# Computational notebook: a two-helix minibinder on TsaE

## The starting design and how it sits

The target is the tRNA threonylcarbamoyladenosine biosynthesis protein TsaE from Alphaproteobacteria, possibly a single domain of it. The binder is a 64-residue minibinder. Everything reported here, structures and binding outcomes alike, is computed; nothing has been measured in a laboratory.

Target sequence: MQKKNKENGIEFFVESEKDTELIARRLAKIVQKKDIVALSGDLGVGKTVFARAFINALPGALEEVLSPSFPILQIYERAKVEVYHFDFFRLEKPEDAFELGIEEAFGCAISLIEWPERLDFFLPKKSLEIEISFLGGVTERVIKMSGSKVWSKRIRNI

Starting binder sequence: PPERFEVPFDVDPELLMRVLRLLGYVAEVVGPQAVEIPPSDDGDPAEAAREVVERYQRRERARQ

Backbone model:
């Protein structure tokens, strides 16, 4: 696994799911209540691998984590915080997120959002944006993390 | 001082308020087509309000 620091973020060149899981666990150690993590990438790229490792790295009982493509939302109770795991693939318009508890999530919990582009202009600019991309091989990926100056500082040593 | 934002007739002021709050700004409906939007240290909520209105109106015209 290779890491490349950028002025407004970090790029990781990963070779396996284990590398993806390690990055997700490291991020989980620094997140706080009200943080919004926007996770983008094509189908099958590793978003669920990332999400499962992230959620289970927070203190609490091990959870079976799948992308909530049909229910759109799954809530995971961790020892000190809840994680609202959204999958907006089926979201028809951004306003529909209000019926799914997004206000409560952003106000009181950690939000982990798959397909964040479906929120369009409803996604706060303060969100941490994570993009997972194929790198050409079967297991190789690029994981890009970017955000505000606050996030860039917080993620520098992941 | 708080800025009173006049909401176009074809935009729901409650929707605007909720989106602004979702984005992290203070916002409150204060009249039939008016939202009060105090200044923010972390951005320009009046600009955000104009963008929300513009994007909503553009989307609604495209649906018609």
């Amino acid at each position: 696994m290779q890491k490349k620091n950028k002025e407004n973020g970090i790029e990781f060149f990963v070779e396996s799911e284990k590398d993806t899981e390690l990055i997700a666990r490291r991020l989980a150690k620094i997140v706080q209540k009200k943080d919004i993590v926007a996770l983008s990438g094509d189908l099958g790229v590793g978003k669920t691998v990332f999400a499962r490792a992230f959620i289970n790295a927070l203190p609490g009982a091990l959870e079976e984590v799948l992308s909530p493509s049909f229910p759109i939302l799954q809530i995971y109770e961790r020892a000190k915080v809840e994680v609202y795991h959204f999958d907006f693939f089926r979201l028809e318009k951004p306003e529909d997120a209000f019926e799914l508890g997004i206000e409560e999530a952003f106000g009181c919990a950690i939000s982990l959002i798959e397909w964040p582009e479906r929120l369009d202009f409803f996604l706060p600019k303060k969100s941490l944006e994570i993009e997972i991309s194929f790198l050409g091989g079967v297991t190789e990926r690029v994981i890009k993390m970017s955000g505000s100056k606050v996030w860039s500082k917080r993620i520098r040593n992941i | 001082p708080p800025e009173r934002f006049e909401v176009p007739f074809d935009v729901d002021p409650e929707l605007l308020m909720r989106v602004l709050r979702l984005l992290g700004y203070v916002a409150e409906v204060v009249g039939p087509q008016a939202v009060e939007i105090p200044p923010s240290d972390d951005g320009d909520p009046a600009e955000a309000a104009r963008e929300v209105v513009e994007r909503y109106q553009r989307r609604e015209r495209a649906r018609q």

Two binder helices lie against the target. Helix 1 brings Leu15, Arg18, Val19, Leu22 and Leu23 to a greasy patch formed by the target's Phe98, Ile102, Phe106 and Phe122, with target Glu95 and Glu103 nearby. Arg18 rests on Phe98 and pairs its charge with Glu103. Helix 2 covers target Phe121 with Val52 and Arg55; Arg55 also forms a salt bridge with target Asp120, and Arg59 forms one with target Glu95. Binder Arg63 sits close to target Lys93, like charge near like. This design is the first template.

## Both helices across the phenylalanine patch

The first mutant carries two helix 1 mutations, arginine 18 to phenylalanine and leucine 23 to valine. It ranks far lower than the template, which stays. In the template, Arg18 touches target Phe98 and Glu103, while Leu23 packs against Phe122 and Pro124. The mutant has no reliably predicted placement, so its new contacts cannot be read. Phenylalanine cannot replace arginine's charge, which may contribute, but the pair is not separated here.

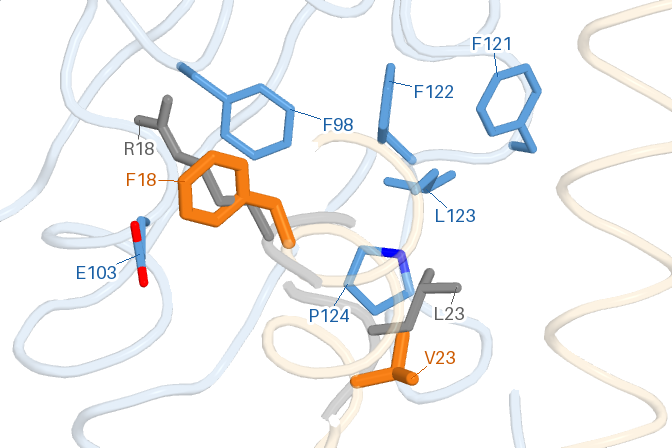
Close-up of arginine 18 to phenylalanine and leucine 23 to valine, old side chains gray, new ones orange, and target residues including Phe98, Glu103, Phe122 and Pro124 blue. Dashes in these pictures mark polar contacts in a single prediction; the text follows the consensus of the predictions, so the two can differ.

Next comes a single helix 2 mutation, arginine 55 to lysine. The mutant ranks about level with the template, which is kept. Lysine still packs on target Phe121 but no longer makes the salt bridge with target Asp120. That bridge therefore seems to add little at this position.

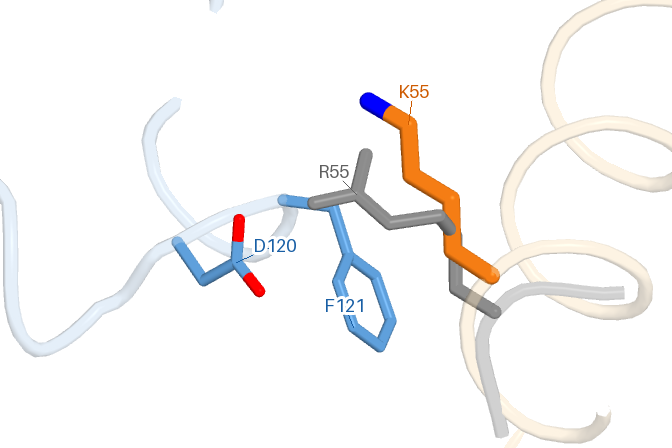
Close-up of arginine 55 to lysine, with target Asp120 and Phe121.

Three mutations follow together: valine 19 to serine, leucine 22 to histidine and arginine 55 to glycine. This mutant falls far below the template and is dropped. Val19 had covered target Phe98 and Phe122, and Leu22 had reached Phe98, Ile102, Glu103, Phe106 and Phe122. No trustworthy pose emerges for the mutant. Putting polar side chains against so many phenylalanines is a plausible cause, though the three changes cannot be told apart.

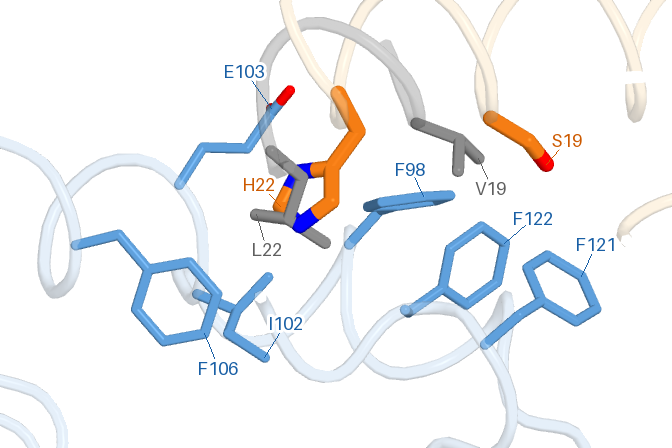
Close-up of valine 19 to serine and leucine 22 to histidine, with target Phe98, Ile102, Glu103, Phe106, Phe121 and Phe122.

Helix 2 then takes valine 52 to glutamine, arginine 55 to tyrosine and arginine 59 to glutamate. The result ranks far lower, and the template stands. Gln52 hardly meets target Phe121, where Val52 had packed; Tyr55 keeps its hold on Phe121 but loses the bridge to Asp120; Glu59 has no lasting contact, where Arg59 had paired with target Glu95. The whole binder also shifts. Reversing the charge at 59, facing an acidic residue, probably hurts, but it is one change of three.

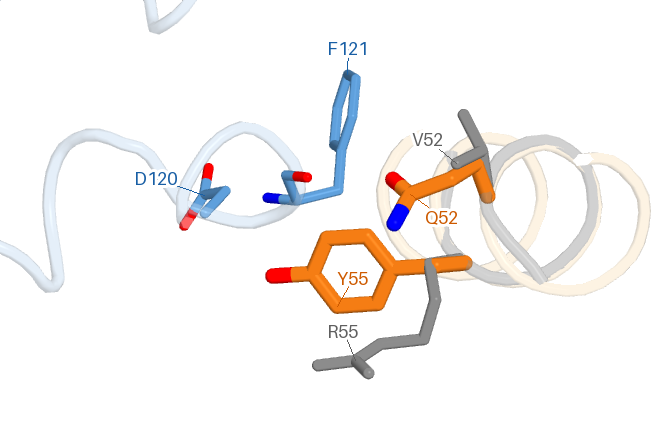
Close-up of valine 52 to glutamine and arginine 55 to tyrosine, the old binder laid onto the new pose, with target Asp120 and Phe121.

Back on helix 1, arginine 18 to leucine is tested alone. The mutant ranks far lower, leaving the template in place. Leu18 still packs on target Phe98, but the salt bridge with target Glu103 is gone. Since nothing else is mutated, the loss suggests that the positive charge matters here, and that grease alone does not replace it.

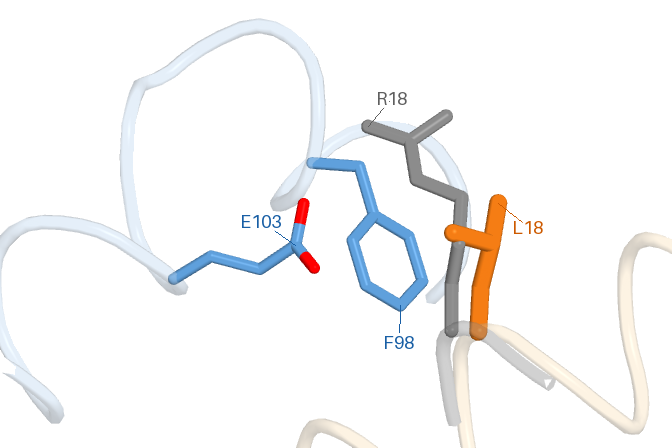
Close-up of arginine 18 to leucine, with target Phe98 and Glu103.

## The end of helix 1 and the loop at Pro124

Leucine 23 to glutamine is also a lone mutation. This mutant ranks higher and becomes the template, so Gln23 is carried forward. Leu23 had packed on target Phe122 and Pro124; Gln23 keeps only Pro124. Around it, Leu15 now reaches Phe122, binder Glu51 forms a salt bridge with target Lys125, and Arg63 moves out of the repulsive range of Lys93, though Val19 loses Phe98. The new charge pair at Lys125 may explain the predicted gain.

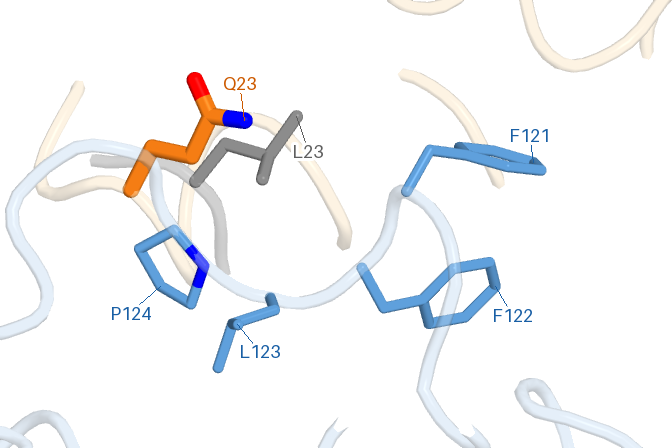
Close-up of leucine 23 to glutamine, with target Phe121, Phe122, Leu123 and Pro124.

The next mutant combines leucine 22 to phenylalanine with tyrosine 56 to valine. It ranks far lower than the Gln23 template and is set aside. Phe22 keeps target Phe98, Ile102, Glu103 and Phe106 but loses Phe122, while Val56 has only a faint touch on Phe121, which Tyr56 had covered. Gln23 also leaves Pro124, and the Glu51 bridge to Lys125 breaks. New contacts from Leu15, Val19 and Arg59 do not make up for this. A bulkier ring at 22 may fit poorly, but the smaller residue at 56 could equally be to blame.

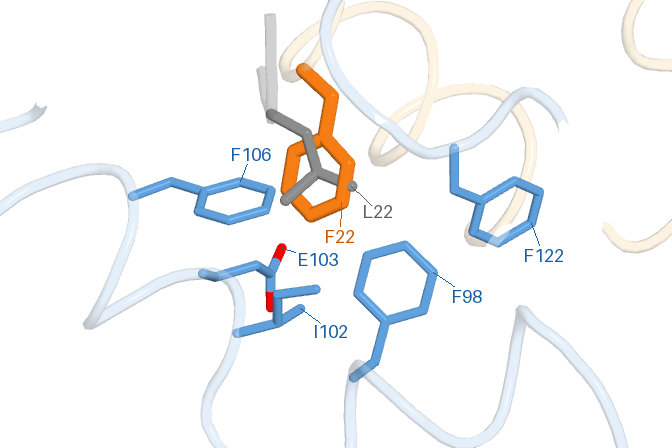
Close-up of leucine 22 to phenylalanine, with target Phe98, Ile102, Glu103, Phe106 and Phe122.

## Glu51 beside Lys125, with helix 1 opposite

Here leucine 15 to proline, arginine 18 to glutamine and glutamate 51 to methionine arrive together. The mutant ranks far lower and the template holds. Leu15 had packed on target Phe98 and Phe122, Arg18 had paired with Glu103, and Glu51 with Lys125. The modelled complex is too uncertain to show what replaces them. Proline tends to break helices, so it is a likely contributor, alongside two lost charges.

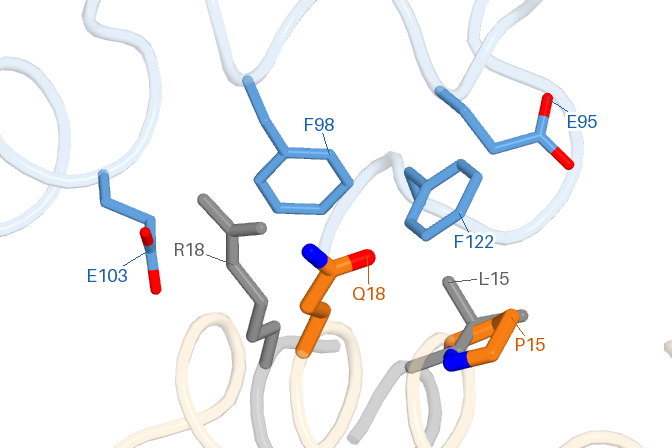
Close-up of leucine 15 to proline and arginine 18 to glutamine, with target Glu95, Phe98, Glu103 and Phe122.

Glycine 24 to methionine, in the loop after helix 1, is paired with glutamate 51 to asparagine. Again the mutant lands far below the template, which is unchanged. Gly24 had only grazed target Lys126, whereas Glu51 had held its salt bridge with Lys125. With no dependable pose, the fault cannot be assigned; asparagine's lack of charge is one candidate.

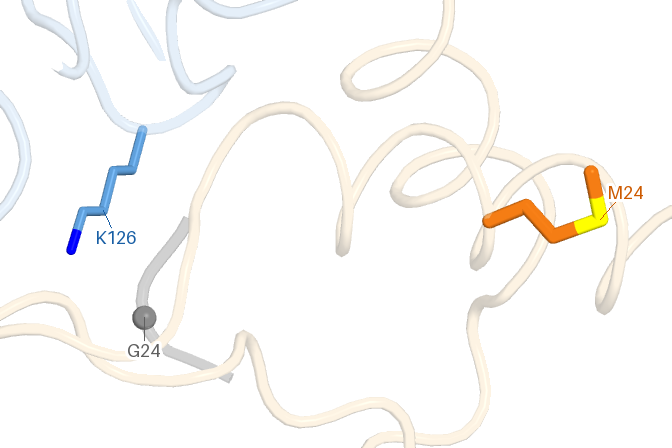
Close-up of glycine 24 to methionine, the variant laid onto the earlier design's pose, with target Lys126.

Leucine 15 to phenylalanine comes with glutamate 51 to glutamine. This mutant ranks lower, though not drastically so, and the template remains. Phe15 touches more of the target than Leu15 did, adding Glu95 and Phe121 to Phe98 and Phe122. Gln51, being neutral, scarcely meets Lys125. The lost charge pair may outweigh the added aromatic contact.

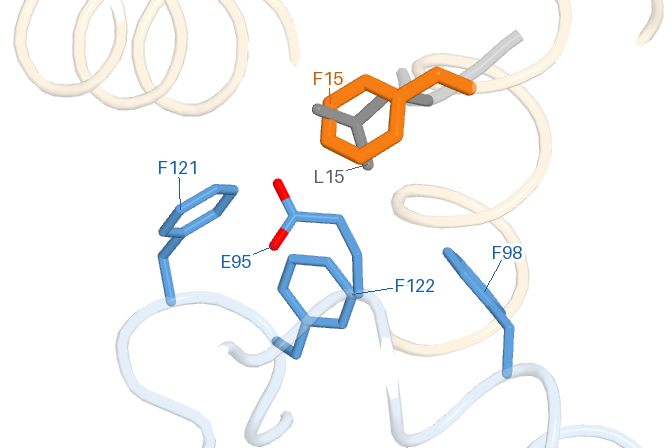
Close-up of leucine 15 to phenylalanine, with target Glu95, Phe98, Phe121 and Phe122.

## Val19 at Phe122 and helix 2 over Phe121

Valine 19 to isoleucine is joined by arginine 55 to lysine. Together they rank higher, and both enter the template. Ile19 packs on target Phe122 just as Val19 did. Lys55 stays on Phe121, gives up Asp120 and comes near the like-charged Lys125. The listed contacts do not account for the gain; isoleucine's slightly larger greasy surface is a possible reason.

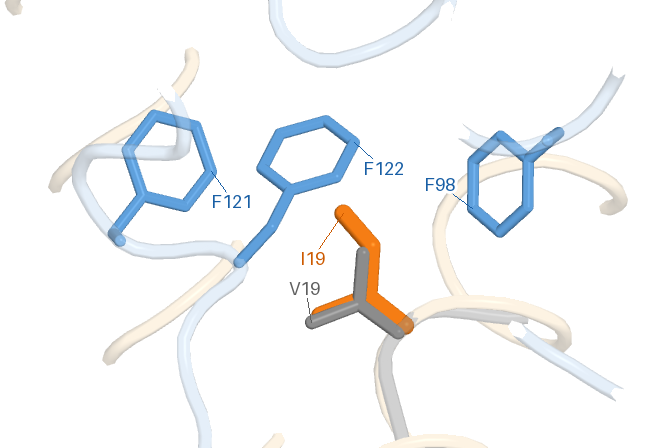
Close-up of valine 19 to isoleucine, with target Phe98, Phe121 and Phe122.

Three mutations come next: proline 38 to glycine in a loop, and valine 52 to isoleucine and arginine 59 to methionine on helix 2. The mutant ranks higher, and all three are carried forward. Residue 38 has no lasting target contact before or after. Ile52 keeps Val52's place on target Phe121. Met59 gives up the salt bridge with Glu95 but packs on both Pro94 and Phe121, and Gln23 now hydrogen-bonds to the backbone of Phe121, Phe122 and Leu123. Those hydrogen bonds may help, but no single mutation can claim the result.

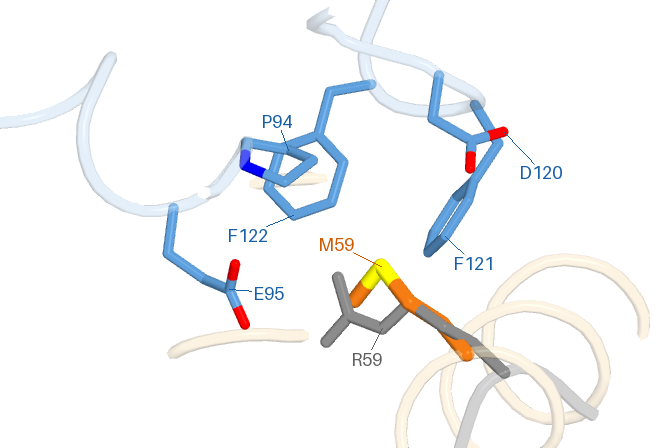
Close-up of arginine 59 to methionine, with target Pro94, Glu95, Asp120, Phe121 and Phe122.

## The outer loop and the far half of helix 2

Aspartate 41 to proline changes a loop residue that touches nothing on the target. The mutant ranks about level, and the template is kept. Neither side chain has a steady target contact, which fits the flat outcome.

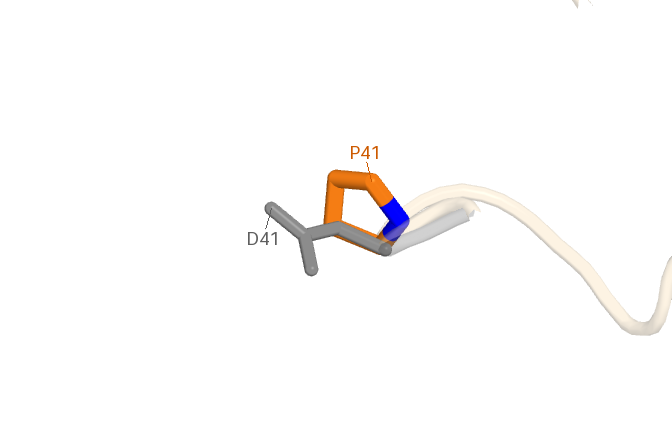
Close-up of aspartate 41 to proline, where no target residue is close enough to be drawn.

On helix 2, lysine 55 to arginine and methionine 59 to arginine restore the starting residues at both positions. This mutant ranks lower, and the template keeps Lys55 and Met59. Arg55 regains target Asp120 and Arg59 regains Glu95, yet Met59's packing on Pro94 and Phe121 disappears, as do Arg63's contacts with Lys93 and Glu95. Two recovered salt bridges apparently do not repay the lost packing.

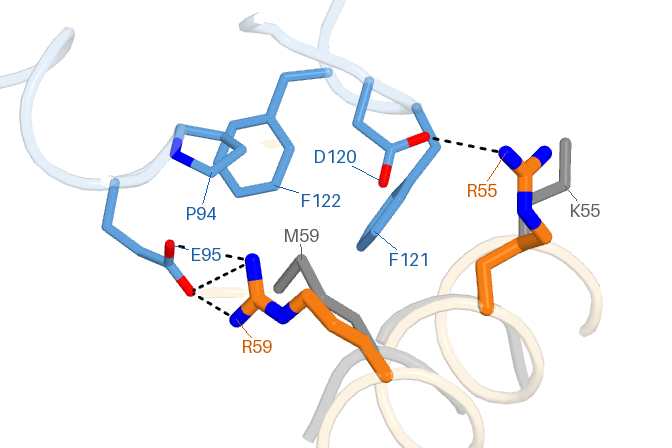
Close-up of lysine 55 to arginine and methionine 59 to arginine, with target Pro94, Glu95, Asp120, Phe121 and Phe122.

Glutamine 33 to arginine and aspartate 42 to tryptophan both alter loop residues away from the target. The mutant is about even with the template, which stays. Neither position gains a contact, and the only recorded change is that Gln23 loses its hydrogen bond to the backbone of Phe122.

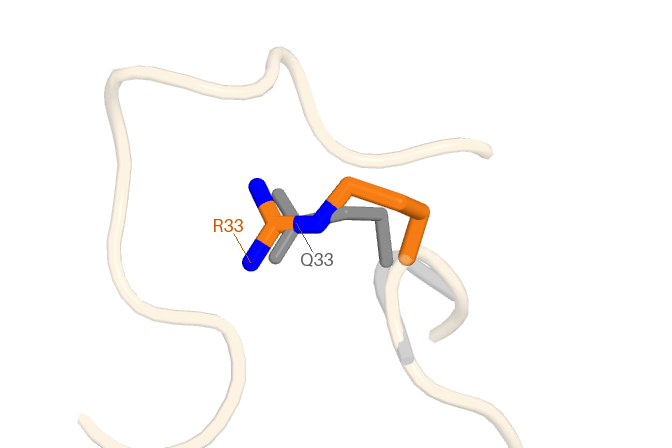
Close-up of glutamine 33 to arginine, where no target residue is close enough to be drawn.

Aspartate 42 to tryptophan returns, now with glutamate 60 to valine on helix 2. Once more the ranking hardly moves, and the template is retained. Trp42 still touches nothing. Glu60 had sat near target Glu95, like charge beside like; Val60 removes that strain without a steady contact of its own, and Tyr56 gains a hydrogen bond to Glu95. The contacts look slightly better, but the predicted ranking does not follow.

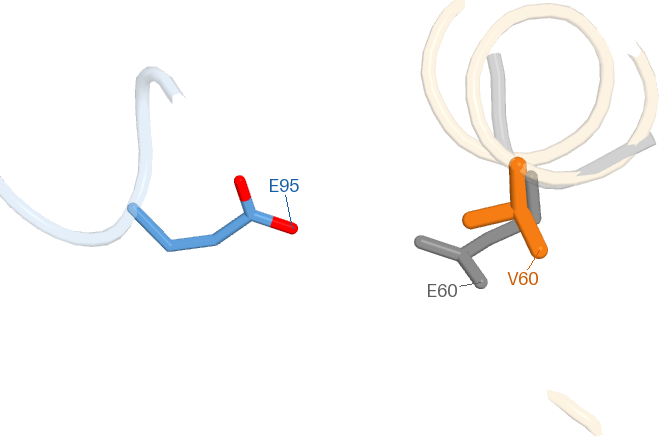
Close-up of glutamate 60 to valine, with target Glu95.

## Leu22, Gln23 and Glu51 together

This mutant combines leucine 22 to phenylalanine, glutamine 23 to threonine and glutamate 51 to valine. It ranks far lower, so the template stands. Phe22 swaps target Phe122 for Pro124 and keeps its other contacts. Thr23 loses Gln23's hydrogen bonds to the loop backbone and its packing on Pro124, and Val51 loses the bridge to Lys125. Shorter threonine and uncharged valine leave polar partners unmet, a likely but unseparated cause.

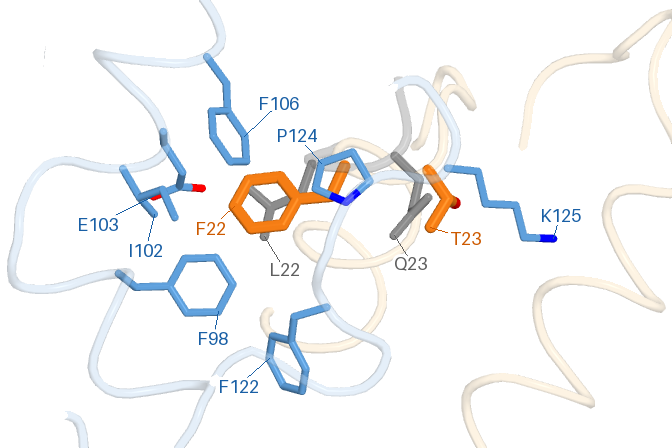
Close-up of leucine 22 to phenylalanine and glutamine 23 to threonine, with target Phe98, Ile102, Glu103, Phe106, Phe122, Pro124 and Lys125.

## The overall best and what this target wants

The overall best is the last template, with Ile19, Gln23, Gly38, Ile52, Lys55 and Met59 in place of the starting residues. It ranks far higher than the starting design.

Final binder sequence: PPERFEVPFDVDPELLMRILRLQGYVAEVVGPQAVEIGPSDDGDPAEAAREIVEKYQRMERARQ

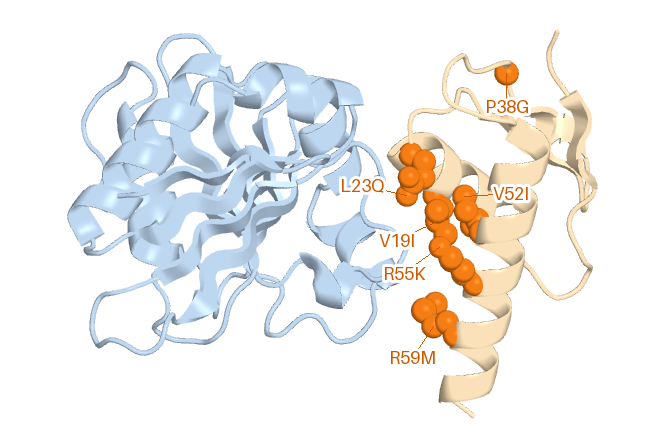
The whole final complex, target pale blue and binder pale orange, with the side chains that differ from the start shown as orange spheres.

The predictions favor a greasy helix 1 face with charge at its edge. Position 18 wants arginine: leucine alone there ranks far lower despite keeping Phe98, which points to the pairing with target Glu103. Position 22 is best left as leucine, since histidine and phenylalanine appear only in mutants that rank far lower, always with other changes. Position 19 suits a branched greasy residue, and position 15 seems to suit leucine, both with the same caution. Position 23 favors glutamine, the clearest single gain, which in the final model hydrogen-bonds to the backbone of the target's 121 to 125 loop.

On helix 2, glutamate 51 faces target Lys125, and every mutant that replaces it ranks lower, though never as a lone change. Positions 52 and 59 appear to favor greasy side chains against Phe121, with Met59 also reaching Pro94; glutamine at 52 and glutamate at 59 are best avoided. Position 55 tolerates lysine or arginine, so its bridge to Asp120 looks dispensable. Tyrosine 56 is worth keeping, on tentative evidence.

Loop positions 33, 41 and 42 make no steady target contact, and changing them leaves the predicted ranking about where it was. Effort is better spent on the two helix faces.